The target was a ricin B lectin domain-containing protein from Streptomyces hundungensis, and the sequence used may represent a single domain of it.

Target sequence: MYLTAPASVLHMRADGTLRTSVYQGTQSQSFNLIHQGGDGSTGIRNKYHDRVLNLSRSGQATAVFYNGTAGQSFTILDQPDGSKRIRNPYHDLFVALYPDGRVIGEAENHSPYQRLTLVCQGDGSQGIRVLP

Starting sequence of the 81-residue minibinder: MSRLERALRRVLERHGVEYKVHKVEFVDRPPAYKIQIPARDERIGERVYRDVRRRLPGYRFVFAAEDDDPYVRIVAFPRRR

Computed backbone of the complex, before any changes:
Amino acid sequence: MYLTAPASVLHMRADGTLRTSVYQGTQSQSFNLIHQGGDGSTGIRNKYHDRVLNLSRSGQATAVFYNGTAGQSFTILDQPDGSKRIRNPYHDLFVALYPDGRVIGEAENHSPYQRLTLVCQGDGSQGIRVLP
Amino acid sequence: MSRLERALRRVLERHGVEYKVHKVEFVDRPPAYKIQIPARDERIGERVYRDVRRRLPGYRFVFAAEDDDPYVRIVAFPRRR
Repeated sequence: MYLTAPASVLHMRADGTLRTSVYQGTQSQSFNLIHQGGDGSTGIRNKYHDRVLNLSRSGQATAVFYNGTAGQSFTILDQPDGSKRIRNPYHDLFVALYPDGRVIGEAENHSPYQRLTLVCQGDGSQGIRVLP
Repeated sequence: MSRLERALRRVLERHGVEYKVHKVEFVDRPPAYKIQIPARDERIGERVYRDVRRRLPGYRFVFAAEDDDPYVRIVAFPRRR
């Protein structure tokens, strides 16, 4: 019997597929942050695939082209334990990365799946993963 | 103020609409500019979108109007190299 690592990393493919996966260091797991003037919010853009994270008001997460709307706007909140929470301030939803492959927005809760970290990578991009 | 931002504001002034223009900064490319027009003025926003494309044909633009967004948004990207 083989033990497999849980899917803990945001994975966004060029074709718009959005899921969690095991860390592999691929282009699909590499993100740059966009600074948006006005409200100071952050876009989360795949460095290589030119798509951004979007949360609908219902919590559906999608990988779409940047258009600067509320669904693509986030606040990265530092936590006392060194982790981050990623909140959409317009929908009041938090990004959650589930080990079964789901990426969703949900109300703030105590689950570990909203407790995230940004992992610096050698090309200057960030991996986005559940805090181990 | 960049040349693109000044050009966008000139177009917006001609339409007589409430608007905001914000800079969008990327780590690995030149900045874009986001125009926000209150959602109640969506029809005017559509006209602005057509007008900026006509007057500034070397730039790329996207238009978005989502049901839950208080603004319609036009993002102007800098010229490709």

The site on the target comprised the strand from Asn32 to Gln36, the glycine-rich loop following it, and another loop that included Tyr66, Asn67, Gly68 and Thr69, together with charged residues such as Arg45, Asp50 and Arg57. In the starting design, the binder's first strand formed backbone hydrogen bonds with target His35 and Gly37, while side chains from its other strands rested against the Tyr66 loop. All structures were computer models, and every effect on binding was predicted from them rather than measured.

In round 1, Phe26Met/Glu66Phe was predicted to stabilize the complex relative to the starting design. Both positions lay in binder loops. Met26 stayed against target Ile34 but gave up the contact with Arg45, and binder Asp28 moved its salt bridge from target Arg45 to Lys47. Binder Phe66 still touched target Thr69, without the glutamate's hydrogen bond, perhaps offering a better surface for the threonine methyl group. The substitutions were carried forward together as the running best, with neither singled out as the cause.

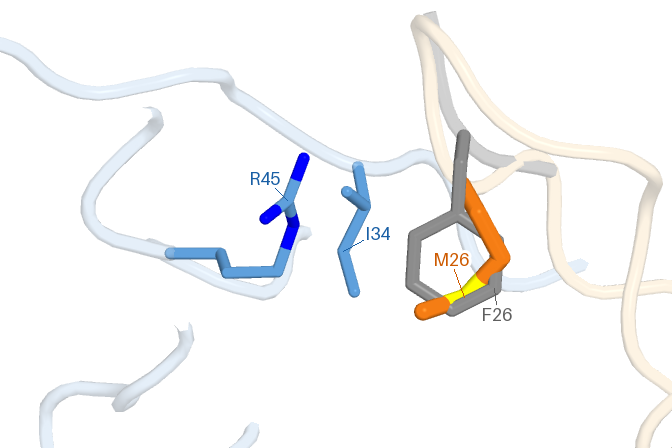
Phe26Met beside target Ile34 and Arg45, with the old side chain in gray, the new one in orange and target residues in blue. Throughout, dashed lines are the polar contacts of just the one model drawn; some don't hold up in repeat predictions, and the text doesn't count them.

Round 2 introduced Glu25Ile, which was expected to enhance affinity and was retained. Both residues, on the binder's first strand, made the same backbone hydrogen bond to target His35 and lay against that histidine. The contacts therefore did not explain the gain, although isoleucine's preference for strands and its nonpolar surface may have helped.

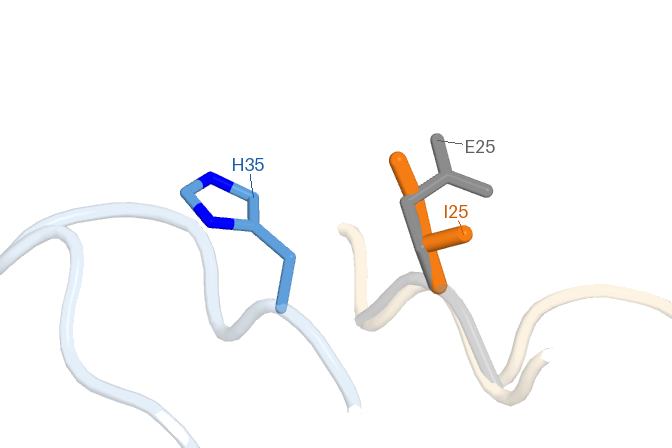
Glu25Ile beside target His35.

Lys34His/Asp68Ser, in round 3, ranked far lower than the running best. Lys34, on the binder's second strand, had hydrogen-bonded to the backbone of target Gly68, and binder loop residue Asp68 had touched target Arg57 and His91. The variant could not be placed reliably on the target. The shorter side chains may have fallen short of these partners, but their effects could not be separated.

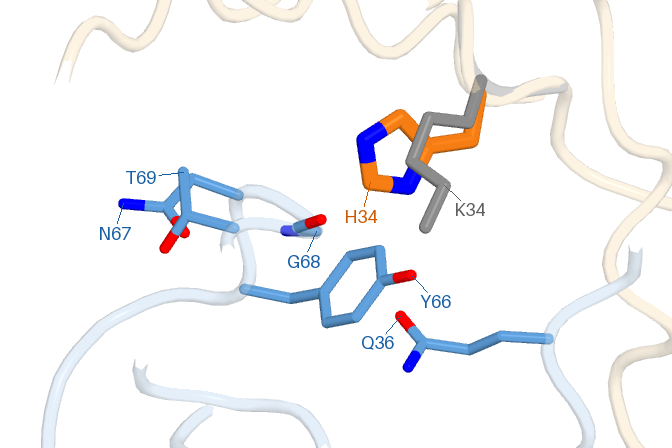
Lys34His, overlaid on the earlier design's pose, with target Gln36, Tyr66, Asn67, Gly68 and Thr69.

In round 4, Ile25His/Arg29Phe was predicted to destabilize the complex. Binder His25 preserved the contacts with target His35. In the following binder loop, Arg29 had sat near the like charge of target Arg45 while forming a salt bridge with Asp50. Phenylalanine removed the repulsion but also the bridge, and only grazed Arg45, possibly a poor exchange. Binder Asp69 also lost its contacts with target Thr69 and Ala70.

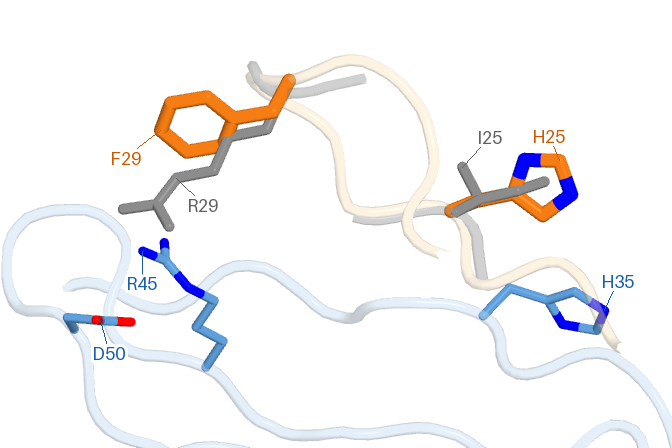
Ile25His and Arg29Phe with target His35, Arg45 and Asp50.

Round 5 tested Lys23Tyr/Val24Gly, which ranked much lower. On the binder's first strand, Lys23 had paired through its backbone with target Gly37, and Val24 had leaned on target Tyr66. No dependable binding geometry emerged for the variant. Glycine removes a nonpolar side chain and tends to loosen a strand, making it a plausible cause, although the new tyrosine may have contributed.

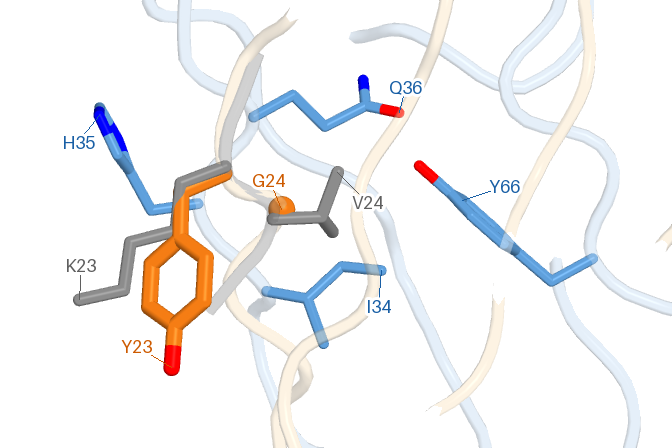
Val24Gly and Lys23Tyr, superimposed on the earlier pose, with target Ile34, His35, Gln36 and Tyr66.

With Asp69Thr/Phe77Pro in round 6, affinity was expected to be greatly reduced. Binder loop residue Asp69 had touched target Thr69 and Ala70 and hydrogen-bonded to the Ala70 backbone, while Phe77, on the binder's fourth strand, had met target Tyr66. The variant's position on the target was uncertain. Proline lacks both an aromatic ring and a backbone amide hydrogen, so it may have disturbed the sheet as well as the interface.

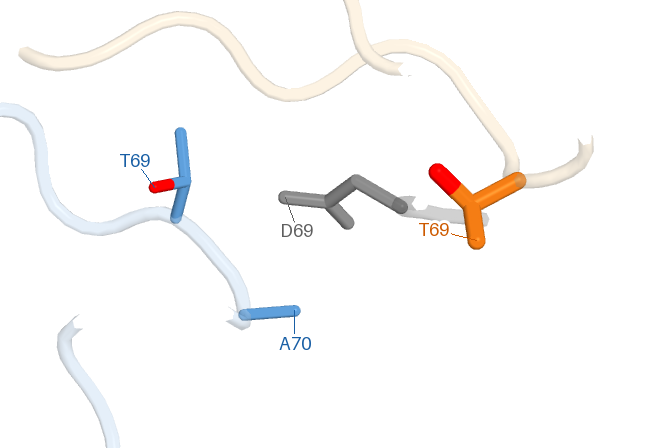
Asp69Thr, overlaid on the earlier pose, beside target Thr69 and Ala70.

Round 7 combined Asp28His/Val75Thr and was predicted to destabilize the complex severely. Binder Asp28 had made a hydrogen bond to target Asn32 and a salt bridge to Lys47, and Val75, on the binder's fourth strand, had rested against target Tyr66 and Asn67. Modelling gave no trustworthy arrangement for the variant. Removing the negative charge or placing a hydroxyl beside the aromatic ring could have been responsible.

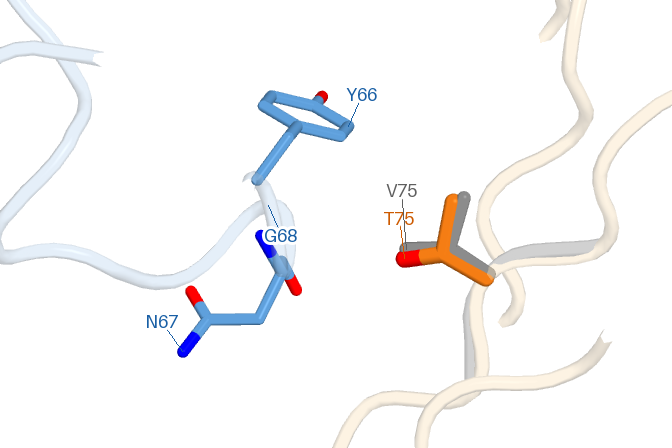
Val75Thr, set in the earlier pose, with target Tyr66, Asn67 and Gly68.

Lys34Met/Val62Ile followed in round 8 and ranked far lower. Binder Met34 still reached target Gly68 but had no side-chain donor for the hydrogen bond to its backbone. On the binder's third strand, Val62 had sat against target Asn67, whereas isoleucine only brushed Asn67 and Tyr66. A new hydrogen bond from binder Arg73 to the target Gly68 backbone apparently did not compensate.

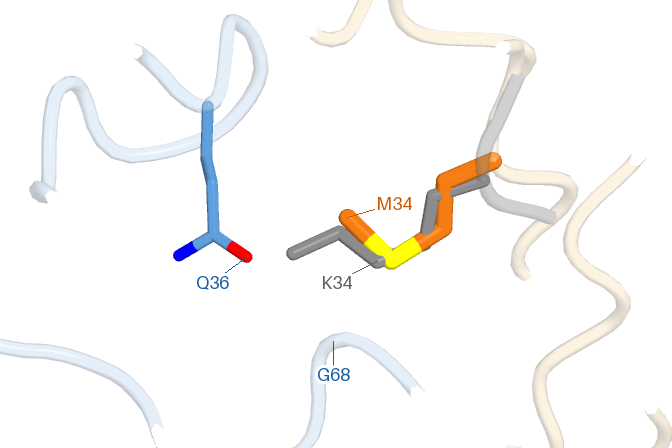
Lys34Met beside target Gln36 and Gly68.

In round 9, Ile25Asn/Asp28Tyr was expected to reduce affinity sharply. Binder Asn25 kept the backbone bond to target His35 but no longer packed against it. Binder Tyr28 replaced the aspartate's hydrogen bond and salt bridge with glancing contacts to target Asn32, Lys47, Asp123 and Gly124. Binder Met26 and Asp69 lost contacts too, suggesting that the disturbance spread beyond the substituted positions.

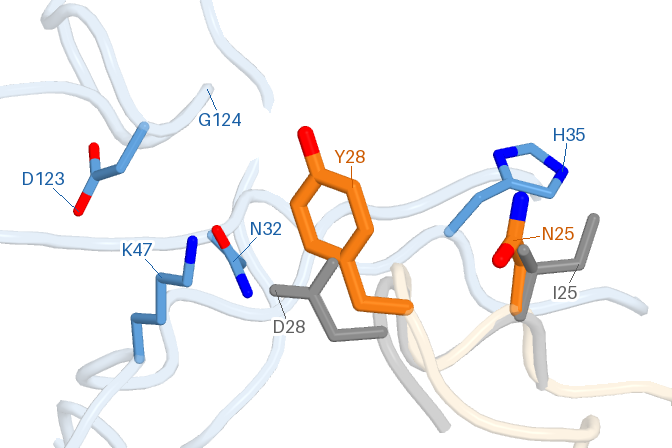
Asp28Tyr and Ile25Asn with target Asn32, His35, Lys47, Asp123 and Gly124.

The single substitution of round 10, Val75Ile, ranked lower. Isoleucine met target Tyr66 and Asn67 as valine had, but binder Lys34 and Asp69 lost their hydrogen bonds to the target backbone, and Asp69 left target Thr69. The extra carbon may have nudged the binder away from this loop, implying little spare room at position 75.

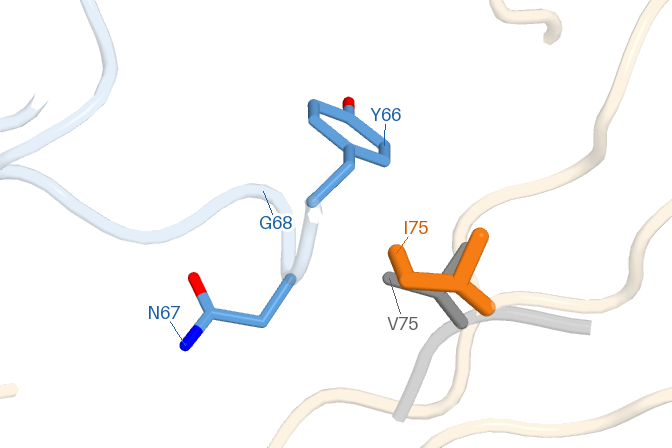
Val75Ile beside target Tyr66, Asn67 and Gly68.

Round 11 brought His22Asn/Val27Gln, predicted to destabilize the complex strongly. On the binder's first strand, His22 had covered target Gly37 and Gly38, but asparagine reached only Gly37. Binder loop residue Gln27 kept valine's contact with target Asn32 and added a hydrogen bond to the Leu33 backbone, while binder Pro70 parted from target Tyr90. The lost packing may have outweighed the added polar bonding, which must compete with water.

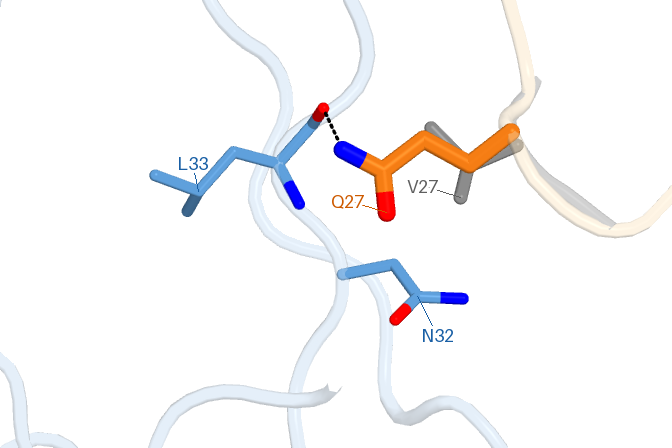
Val27Gln beside target Asn32 and Leu33.

Phe66Trp, in round 12, was expected to reduce affinity. The larger ring remained against target Thr69, but binder Asp69 lost its hold on both Thr69 and Ala70. Although binder Asp68 gained a salt bridge to target Arg57, accommodating the indole may have shifted the binder loop into a poorer fit.

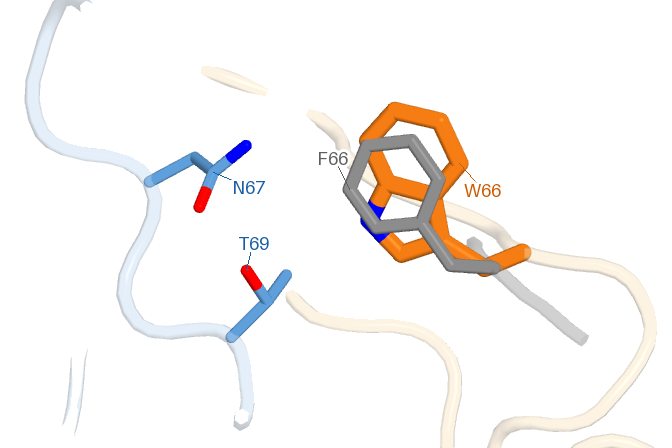
Phe66Trp beside target Asn67 and Thr69.

In round 13, Met26Tyr/Arg73Leu ranked much lower. Binder Met26 had contacted target Ile34, and Arg73, on the binder's fourth strand, had lain along target Gly68 and Thr69. The variant had no well-defined binding mode, so its contacts could not be judged. A shorter, branched leucine may have suited that polar loop poorly, but the tyrosine's share was unknown.

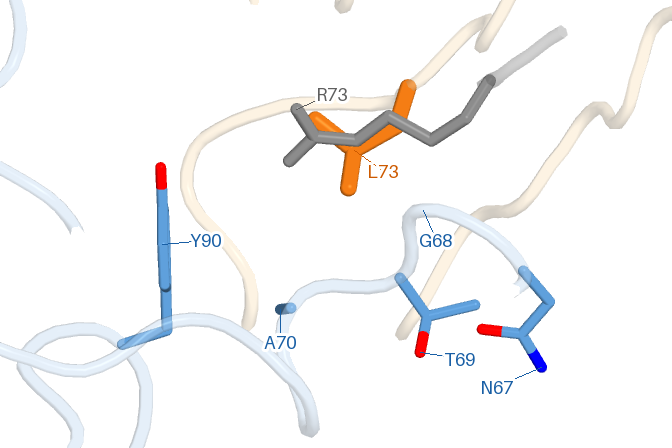
Arg73Leu with target Asn67, Gly68, Thr69, Ala70 and Tyr90.

Round 14 tested Lys34Arg/Phe66His, which was predicted to stabilize the complex. Binder Arg34 retained lysine's interactions with target Gly68 and added contact with Gln36, a hydrogen bond to the Gly37 backbone and a salt bridge to Asp39. Its broad guanidinium group thus linked two target loops. Binder His66 touched target Thr69 as phenylalanine had, and binder Val24 gained contact with target Gln36. The arginine network offered a plausible explanation, though it was not tested alone, and both substitutions entered the running best.

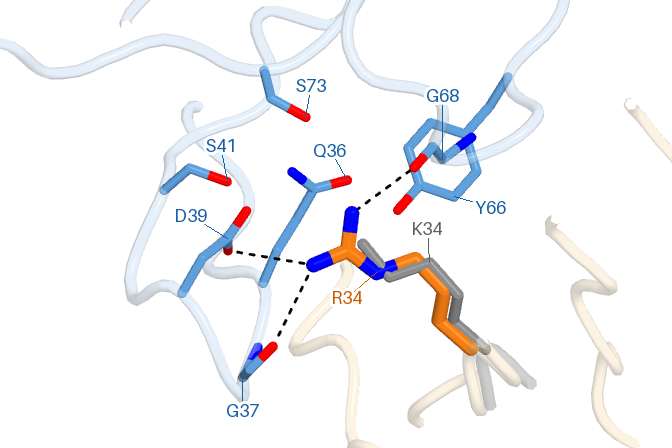
Lys34Arg among target Gln36, Gly37, Asp39, Ser41, Tyr66, Gly68 and Ser73.

Lys23Gln, in round 15, left predicted affinity essentially unchanged and was not adopted. Binder position 23 engaged target Gly37 through the backbone, and glutamine preserved that hydrogen bond, which probably explained the tolerance.

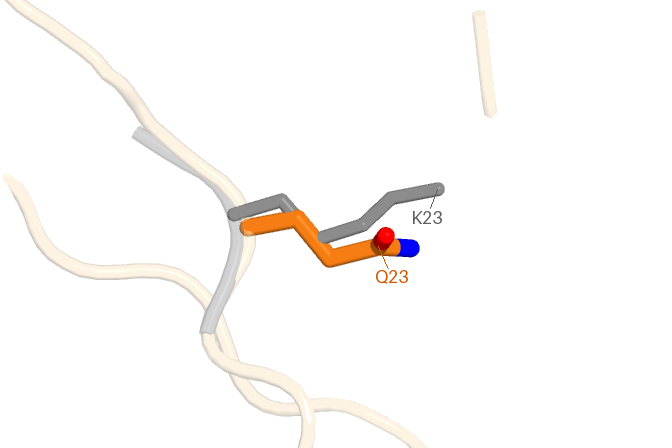
Lys23Gln, with no target residue near enough to be drawn.

In round 16, Arg73Tyr ranked far lower. Tyrosine contacted target Gly68 and Thr69 as arginine had, but binder Asp68 lost its packing against target His91, and binder Asp69 its packing against target Thr69 and Ala70. A rigid ring in place of a flexible cation may have displaced this acidic binder loop, even though Asp68 formed a salt bridge with target Arg57.

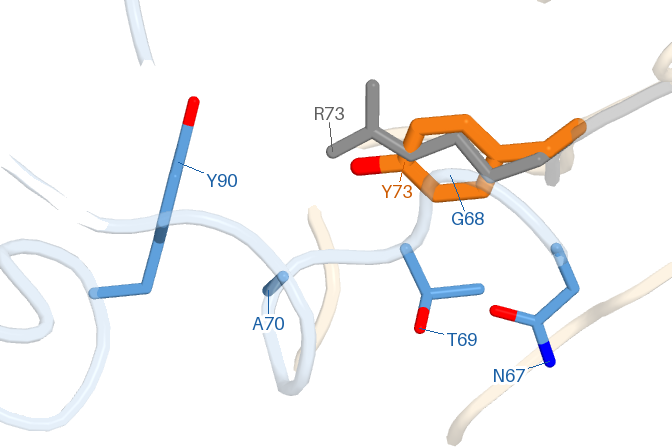
Arg73Tyr with target Asn67, Gly68, Thr69, Ala70 and Tyr90.

Round 17 restored a starting residue with Met26Phe and ranked about level with the running best. Methionine had touched target Ile34 and made a backbone hydrogen bond to Arg45, whereas phenylalanine packed against target Ile34, Arg45 and Tyr66. Meanwhile, binder Asp28 lost its bonds to target Asn32 and Lys47, and binder Val24 left target Gln36. The gains and losses appeared to cancel, and methionine was kept.

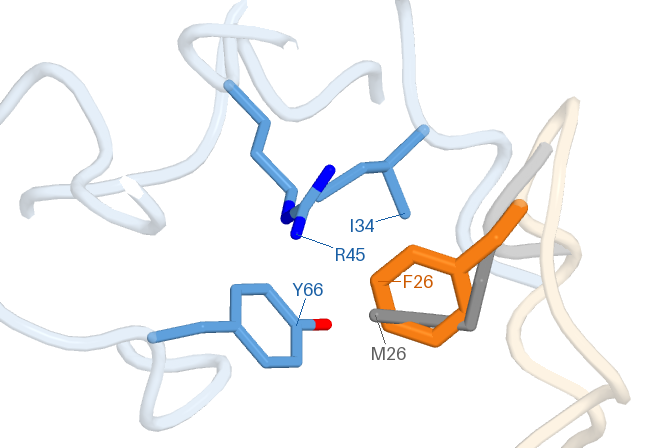
Met26Phe beside target Ile34, Arg45 and Tyr66.

The best design overall came from round 14 and carried Glu25Ile/Phe26Met/Lys34Arg/Glu66His relative to the start. It ranked far higher than the starting design, and its interface was predicted with confidence.

Final sequence: MSRLERALRRVLERHGVEYKVHKVIMVDRPPAYRIQIPARDERIGERVYRDVRRRLPGYRFVFAAHDDDPYVRIVAFPRRR

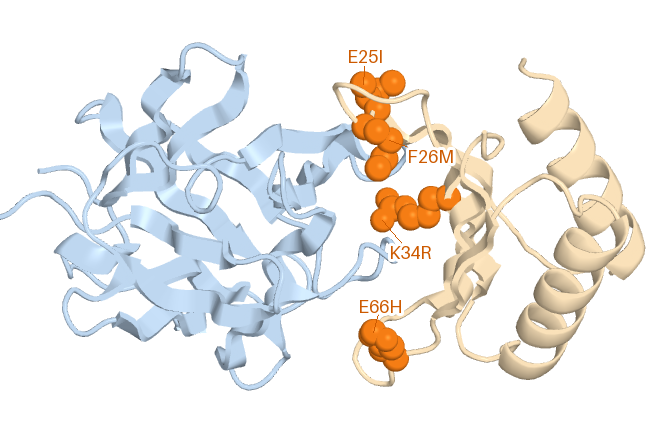
The whole final complex, with the target in pale blue, the binder in pale orange and side chains that differ from the start as orange spheres.

The predictions favored a binder whose first strand paired with target His35 and Gly37, with isoleucine at position 25 and either lysine or glutamine at 23. In the next binder loop, methionine or phenylalanine at 26 covered target Ile34, while Asp28 and Arg29 supplied charges complementary to target Lys47 and Asp50. Binder position 34 was best served by a long, positively charged hydrogen-bond donor, with arginine reaching target Asp39 and the backbone of both loops. Against the target's Tyr66 loop, the favored binder surface had compact valines at 24, 62 and 75, phenylalanine at 77, arginine at 73 and a modest ring such as histidine or phenylalanine at 66. Many of these preferences rested on paired substitutions and remained tentative.

The clearest things to avoid were extra bulk at binder positions 66 and 75 and tyrosine at 73, with glycine or proline in the contacting strands also suspect. A salt bridge between binder Asp68 and target Arg57 repeatedly appeared in lower-ranked variants in which binder Asp69 had lost contacts, so the predictions favored keeping Asp69 seated against target Thr69 and Ala70 over gaining that charge pair.